# Fitting a nanobody to a pig CARD domain

A methionine sits on a helix near the C-terminal end of this target, the CARD domain of a putative inhibitor of apoptosis from pig (Sus scrofa). Its flexible, greasy side chain has a lysine and histidines for neighbours, so a binder meets hydrophobic, charged and polar groups in a small space. The binder here is a 116-residue nanobody. Nothing has been tested at the bench: all structures and effects on binding come from a model.

Target sequence: EPPNDLSLIRKNRMALFQHLTCVLPILDSLLIARVISEQEHDVIKQKTQTSLQARELIDIILVKGNYAATIFKNSLQEIDPMLYKHLFVQQ

Starting nanobody: EVQLVESGGGLVQAGGSLGLSCSASGLIFSLSEMGWYRQAPGKQREFVARIDDSGDTDYADTVKGRFTISRDNAKNTVYLQMNSLKPEDTAVYYCSSLTSDARFYWGQGTLVTVSS

The two are predicted to dock like this:
Amino acid sequence: EPPNDLSLIRKNRMALFQHLTCVLPILDSLLIARVISEQEHDVIKQKTQTSLQARELIDIILVKGNYAATIFKNSLQEIDPMLYKHLFVQQ
Amino acid sequence: EVQLVESGGGLVQAGGSLGLSCSASGLIFSLSEMGWYRQAPGKQREFVARIDDSGDTDYADTVKGRFTISRDNAKNTVYLQMNSLKPEDTAVYYCSSLTSDARFYWGQGTLVTVSS
Repeated sequence: EPPNDLSLIRKNRMALFQHLTCVLPILDSLLIARVISEQEHDVIKQKTQTSLQARELIDIILVKGNYAATIFKNSLQEIDPMLYKHLFVQQ
Repeated sequence: EVQLVESGGGLVQAGGSLGLSCSASGLIFSLSEMGWYRQAPGKQREFVARIDDSGDTDYADTVKGRFTISRDNAKNTVYLQMNSLKPEDTAVYYCSSLTSDARFYWGQGTLVTVSS
């Protein structure tokens, strides 16, 4: 079965924990798209460590499903095209 | 062991220019994508520029037209030429590599300070 955005994020979960550095713009995109609530957004934003923010963001995307995954993918392409290429283009 | 070592950082006046370099060892440089990221005080690290093994480049909108990434495969070195510098460009600049075996590496960084 061909991979979808959600399955690619699940496959690359550990690489995302290690390498995703610019979390807040992606978090804002999910809020604007109404995929996450203001409360979910604020809980993640309050984390003082970027690595904890990244873990929470990825885990929430995996729970929320395919639409959230697509917003994440598109946001990453704009914000960090080197990481985007690594995760979604080169496998 | 992969090592990425940045150099060329320093203090420069607004409107000035500065060239950064990054020497790479322990990887197959000609097959690796190379890049630059930066982190300003109190901010998250952000993408600046990348150059792949074919020489194709990509830049963050905030630096496009002012910064130029290039590579010299004979010297295992990637460069960032920064022109028309602004105080907002003040940051620690990190060299990065996405190697042919799909591993992502970082240097220790070099500080660039742009004074008004």

Residues are numbered sequentially along each chain, without an antibody numbering scheme. At the start, the nanobody's Glu33, Arg50 and Phe104 surround that methionine, the target's Met82. Framework residues Tyr37 and Phe47 rest against the target's Asp80, while Gln44 and Arg45 hold the stretch from Thr21 to Leu24. Each variant changes one nanobody residue and is compared with the baseline, the best design so far.

## Around Met82

F104S, in CDR3, gives a poorer predicted binder. The phenylalanine lies against the target's His19, Met82 and Leu83, and with serine in its place the model cannot settle on a binding position. A small polar side chain probably leaves too much of that patch uncovered.

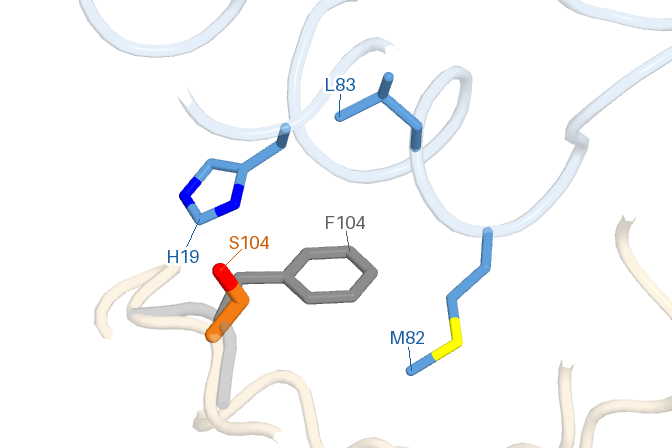
F104S overlaid on the earlier design's pose near His19, Met82 and Leu83, with the old side chain gray, the new one orange and target residues blue. Each close-up shows one of several predicted models, with close polar atoms joined by dashes; the text follows the consensus of the predictions, so the two can differ.

With S97M, also in CDR3, the nanobody is a better predicted binder, and this becomes the baseline. Serine and methionine both merely graze the target's Met82, so direct contact does not explain the gain. Elsewhere, the nanobody's Tyr37 reaches Met82, its Leu98 meets Lys85 and its Gln44 hydrogen-bonds to Thr50, while its Asp52 loses a salt bridge to Lys85. The larger side chain may shift how the nanobody sits.

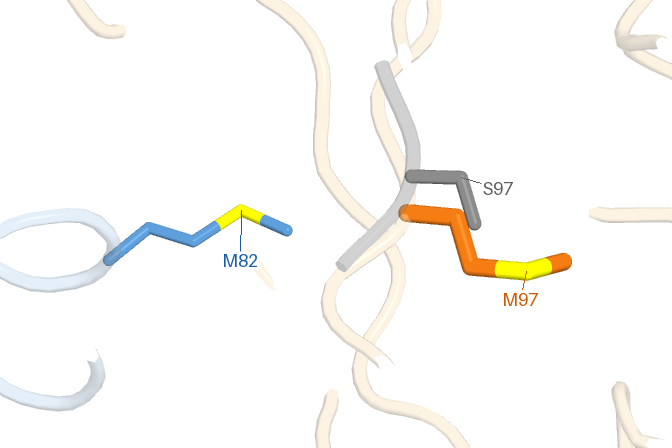
S97M beside the target's Met82.

Shortening a CDR1 acid with E33D makes a better predicted binder, and the change is kept. Glutamate touches the target's Met82 and forms a salt bridge with Lys85. Aspartate keeps the bridge and leans on Lys85 instead of Met82, though the Gln44 bond to Thr50 disappears. The shorter side chain may deliver the charge without crowding the methionine.

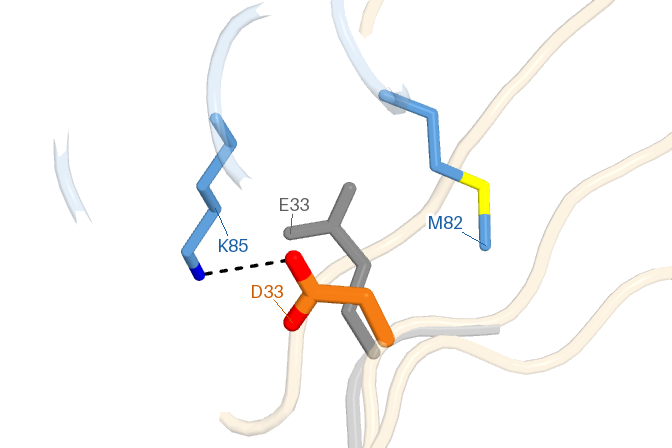
E33D with the target's Met82 and Lys85.

## CDR3 against His19 and His86

F104Y is a far poorer predicted binder. In this baseline, Phe104 contacts the target's His86 as well as His19, Met82 and Leu83, whereas the tyrosine variant cannot be placed reliably. The only addition is a hydroxyl, which may be awkward to fit in this patch.

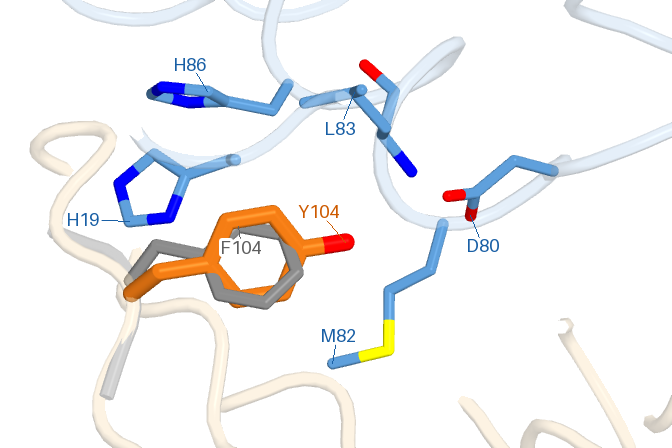
F104Y overlaid on the earlier pose, among the target's His19, Asp80, Met82, Leu83 and His86.

The change F104I yields a much poorer predicted binder. Isoleucine still touches both target histidines but no longer reaches Met82 or Leu83. The nanobody's Gln44 also loses contact with Cys22, its Phe47 with Asp80, and its Trp106 drops a hydrogen bond to His19. Being hydrophobic is apparently not enough here.

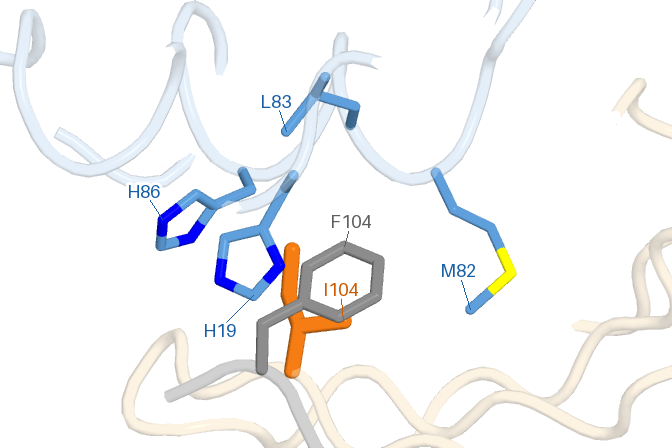
F104I facing the target's His19, Met82, Leu83 and His86.

Threonine at this position, F104T, makes a far poorer predicted binder, and its placement on the target is uncertain. Small, branched and partly polar, it seems ill suited to covering the surface the ring spans.

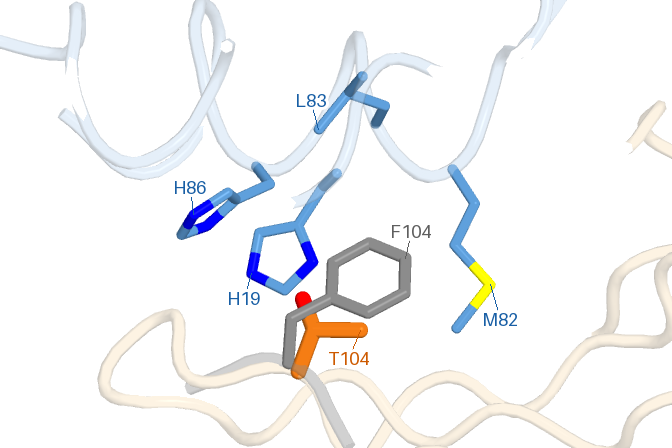
F104T on the earlier pose, with the target's His19, Met82, Leu83 and His86.

L98R, earlier in CDR3, is a much poorer predicted binder. The baseline leucine rests against the target's Met82, His86 and Gln90, but no dependable complex emerges with arginine. Its length and its positive charge, close to the target's Lys85, are both plausible causes.

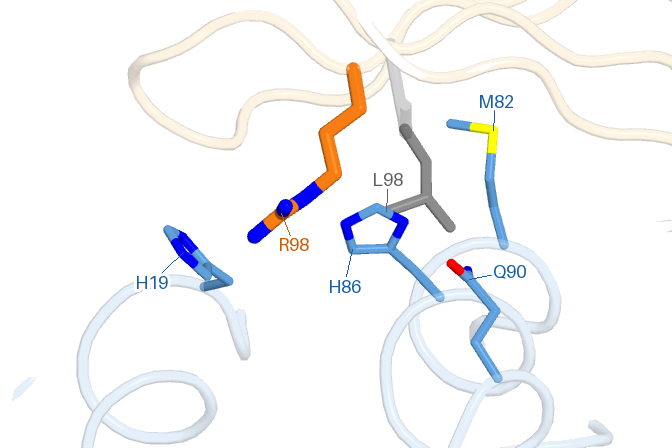
L98R amid the target's His19, Met82, His86 and Gln90.

With F104Q, the result is a far poorer predicted binder that the model cannot position with confidence. Glutamine has some reach, but its polar amide is probably a weak substitute for a ring against the target's Met82 and Leu83.

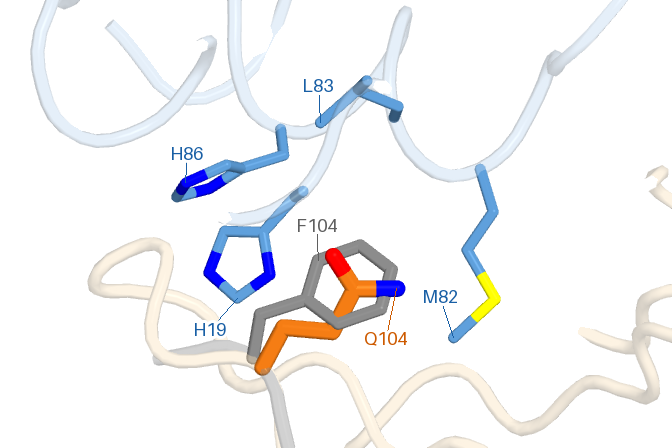
F104Q superimposed on the earlier pose near the target's His19, Met82, Leu83 and His86.

L98S is a far better predicted binder and takes over as the baseline. Serine gives up the leucine's contact with the target's Met82, stays against His86, and hydrogen-bonds to His86 and Gln90. The nanobody's Phe47 now touches Met82 and its Gln44 regains Thr50, while the backbone of its Thr99 loses a bond to Gln90. A small hydroxyl appears to suit these polar neighbours better than a bulky hydrocarbon.

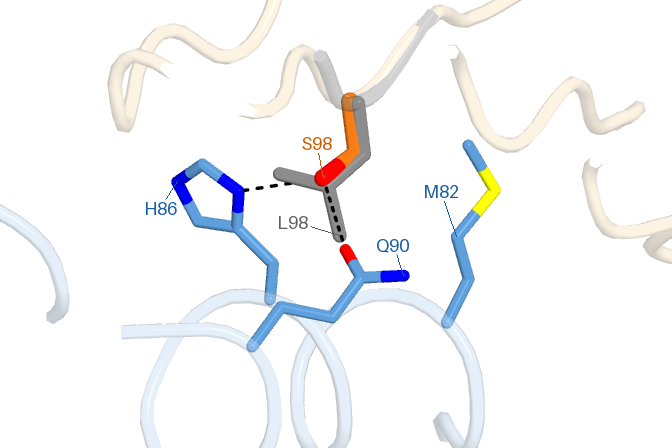
L98S with the target's Met82, His86 and Gln90.

R103Q is neither a better nor a poorer predicted binder, so arginine stays. Both side chains only brush the target's His86, which suggests that this CDR3 charge contributes little.

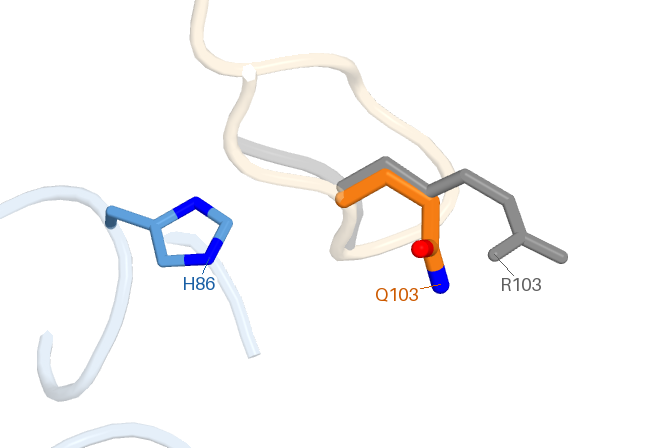
R103Q next to the target's His86.

Leucine in place of the ring, F104L, produces a much poorer predicted binder. Like isoleucine, it keeps the target's His19 and His86 but misses Met82 and Leu83, and the nanobody's Gln44 again parts from Cys22. Neither aliphatic side chain seems able to span the whole patch.

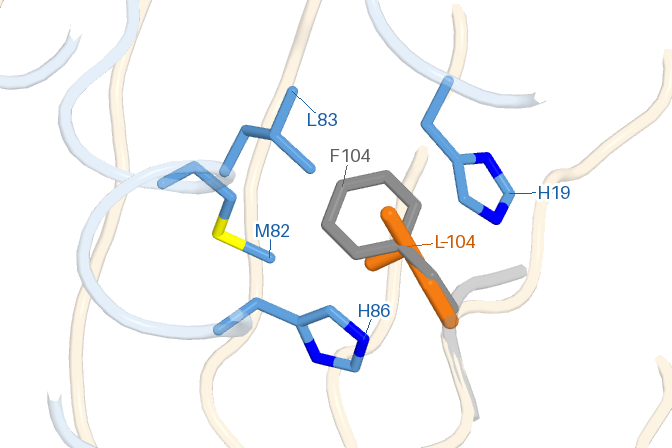
F104L among the target's His19, Met82, Leu83 and His86.

## The helix face from Met82 to His86

D52K, in CDR2, is a far poorer predicted binder. In the current baseline, Asp52 again forms a salt bridge with the target's Lys85, and the lysine variant has no trustworthy placement. Reversing the charge likely turns attraction into repulsion, especially with the nanobody's Arg50 already near Lys85.

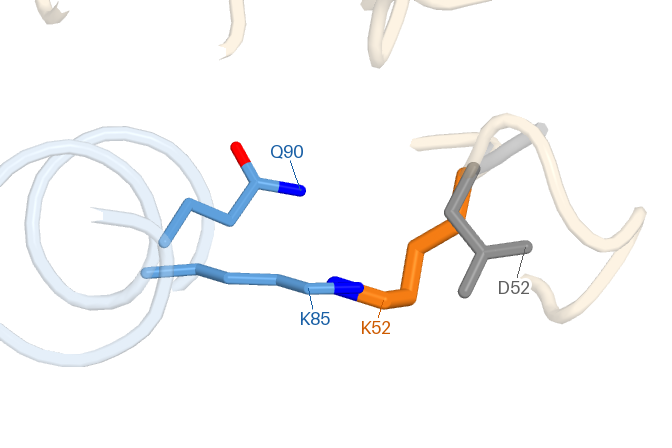
D52K overlaid on the earlier pose, with the target's Lys85 and Gln90.

Adding a methyl group with S98T gives a much poorer predicted binder. Threonine touches the target's Met82 and lacks serine's hydrogen bonds to His86 and Gln90. The nanobody's Trp106 also loses its bond to His19, while its Gln44 picks up Thr21. The branch may turn the hydroxyl away from its partners.

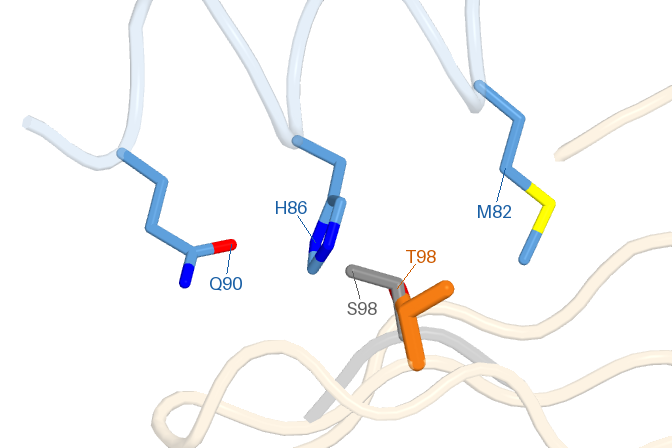
S98T beside the target's Met82, His86 and Gln90.

G35I makes the nanobody a far poorer predicted binder, with no reliable arrangement on the target. This CDR1 glycine lies just within reach of the target's Met82. Isoleucine probably takes up space that the methionine or neighbouring nanobody side chains need.

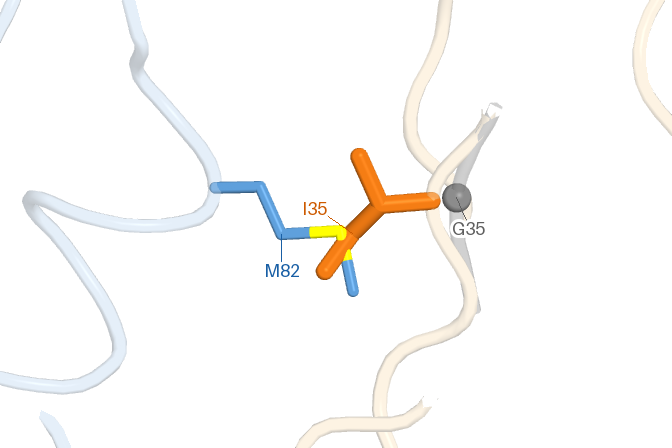
G35I on the earlier pose, near the target's Met82.

S98D is a much poorer predicted binder. Where serine bonds to the target's His86 and Gln90, aspartate leaves the model unsure how the proteins meet. Despite the nearby Lys85, the position seems to favor a small neutral hydroxyl over a carboxylate, which cannot donate a hydrogen bond.

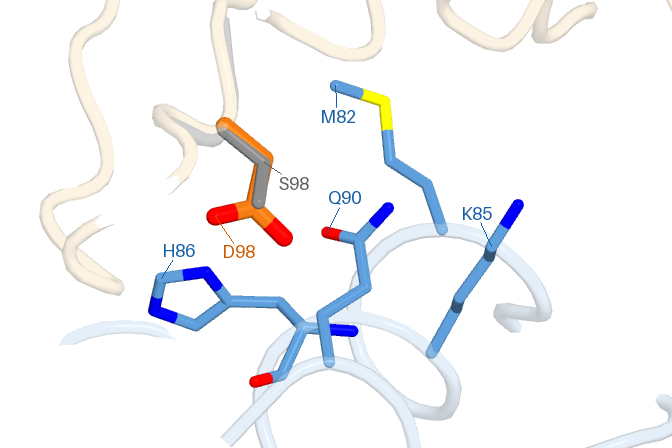
D33's neighbour position in the S98D variant is not highlighted here: the view shows S98D on the earlier pose with the target's Met82, Lys85, His86 and Gln90.

D33Q results in a far poorer predicted binder, and the complex is poorly defined. Aspartate, like the original glutamate, pairs with the target's Lys85, but neutral glutamine cannot form a salt bridge. Taken together, these residues suggest that negative charge matters most and shortness refines the fit.

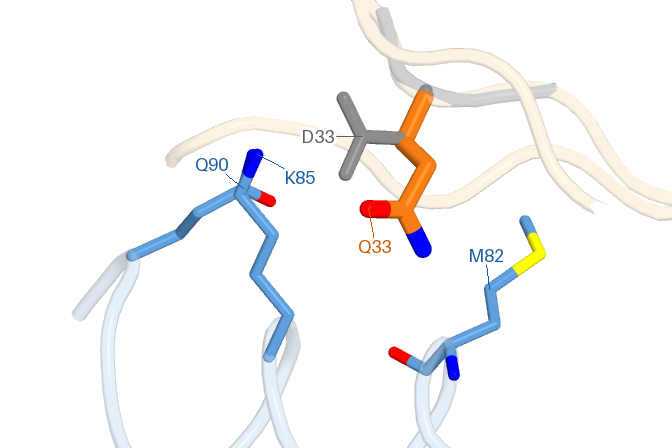
D33Q superimposed on the earlier pose near the target's Met82, Lys85 and Gln90.

## CDR3 from His19 to Gln91

F104Y, now on the baseline carrying Ser98, is a poorer predicted binder, though by less than before. This time tyrosine settles against the target's His19, Met82, Leu83 and His86, just as phenylalanine does. The contacts therefore do not explain the loss, although partly burying a hydroxyl could carry a cost.

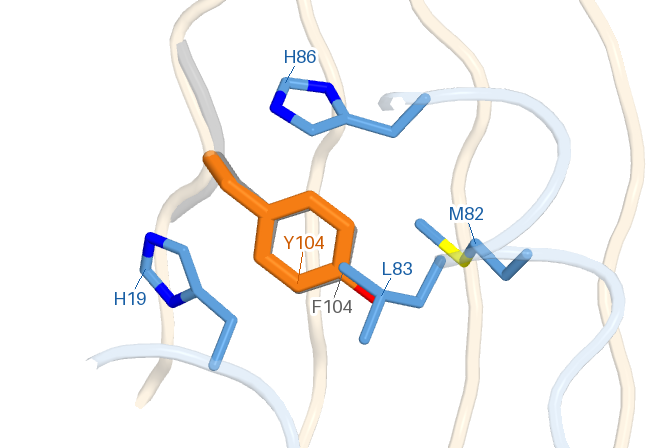
F104Y against the target's His19, Met82, Leu83 and His86.

A102S is about as good a predicted binder as the baseline, and alanine is retained. Alanine rests on the target's terminal Gln91, while serine only skims His86 and Gln90. Little seems to depend on this peripheral contact.

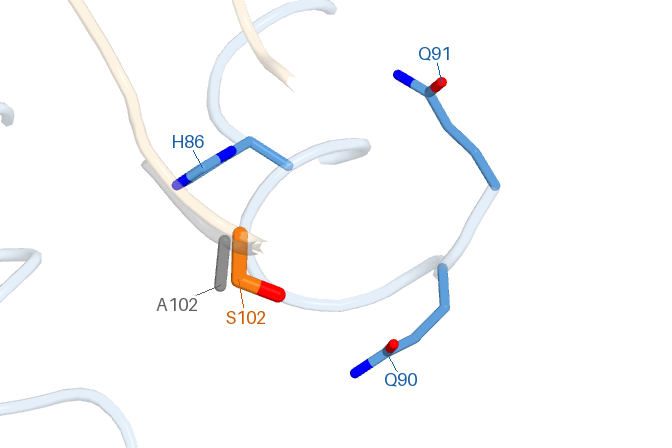
A102S with the target's His86, Gln90 and Gln91.

## What this target wants

The best design carries E33D/S97M/L98S. It is a far better predicted binder than the starting nanobody, and its interface is modelled with confidence.

Final nanobody: EVQLVESGGGLVQAGGSLGLSCSASGLIFSLSDMGWYRQAPGKQREFVARIDDSGDTDYADTVKGRFTISRDNAKNTVYLQMNSLKPEDTAVYYCSMSTSDARFYWGQGTLVTVSS

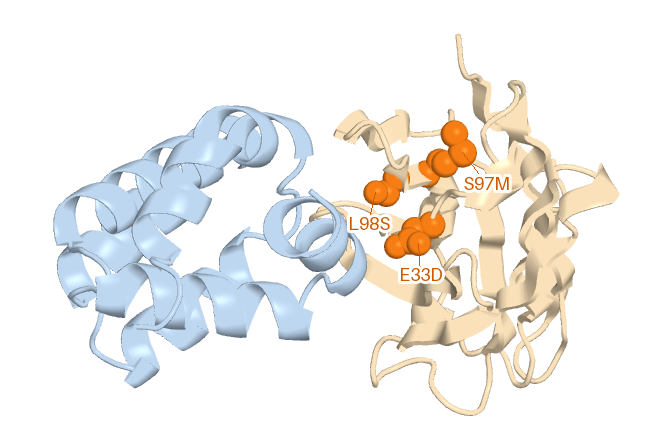
The final complex, with the target pale blue, the nanobody pale orange and the side chains that differ from the start as orange spheres.

The predictions favor phenylalanine at nanobody position 104, spanning the target's His19, Met82, Leu83 and His86. Aliphatic and polar replacements fall short, and so does tyrosine. At 98 they favor serine, which bonds to His86 and Gln90, over anything larger, branched or charged that was tried. The target's Lys85 calls for acids at nanobody positions 33 and 52, with aspartate preferred to glutamate at 33.

Methionine is favored over serine at 97 for reasons that remain unclear, while 102 and 103 tolerate the changes tried. Framework residues Tyr37, Gln44, Arg45, Phe47 and Trp106, along with Arg50 in CDR2, supply the rest of the modelled interface, but none was varied. The predictions argue against adding bulk at Gly35, removing or reversing the negative charges facing Lys85, and giving up the plain aromatic ring over Met82 and Leu83.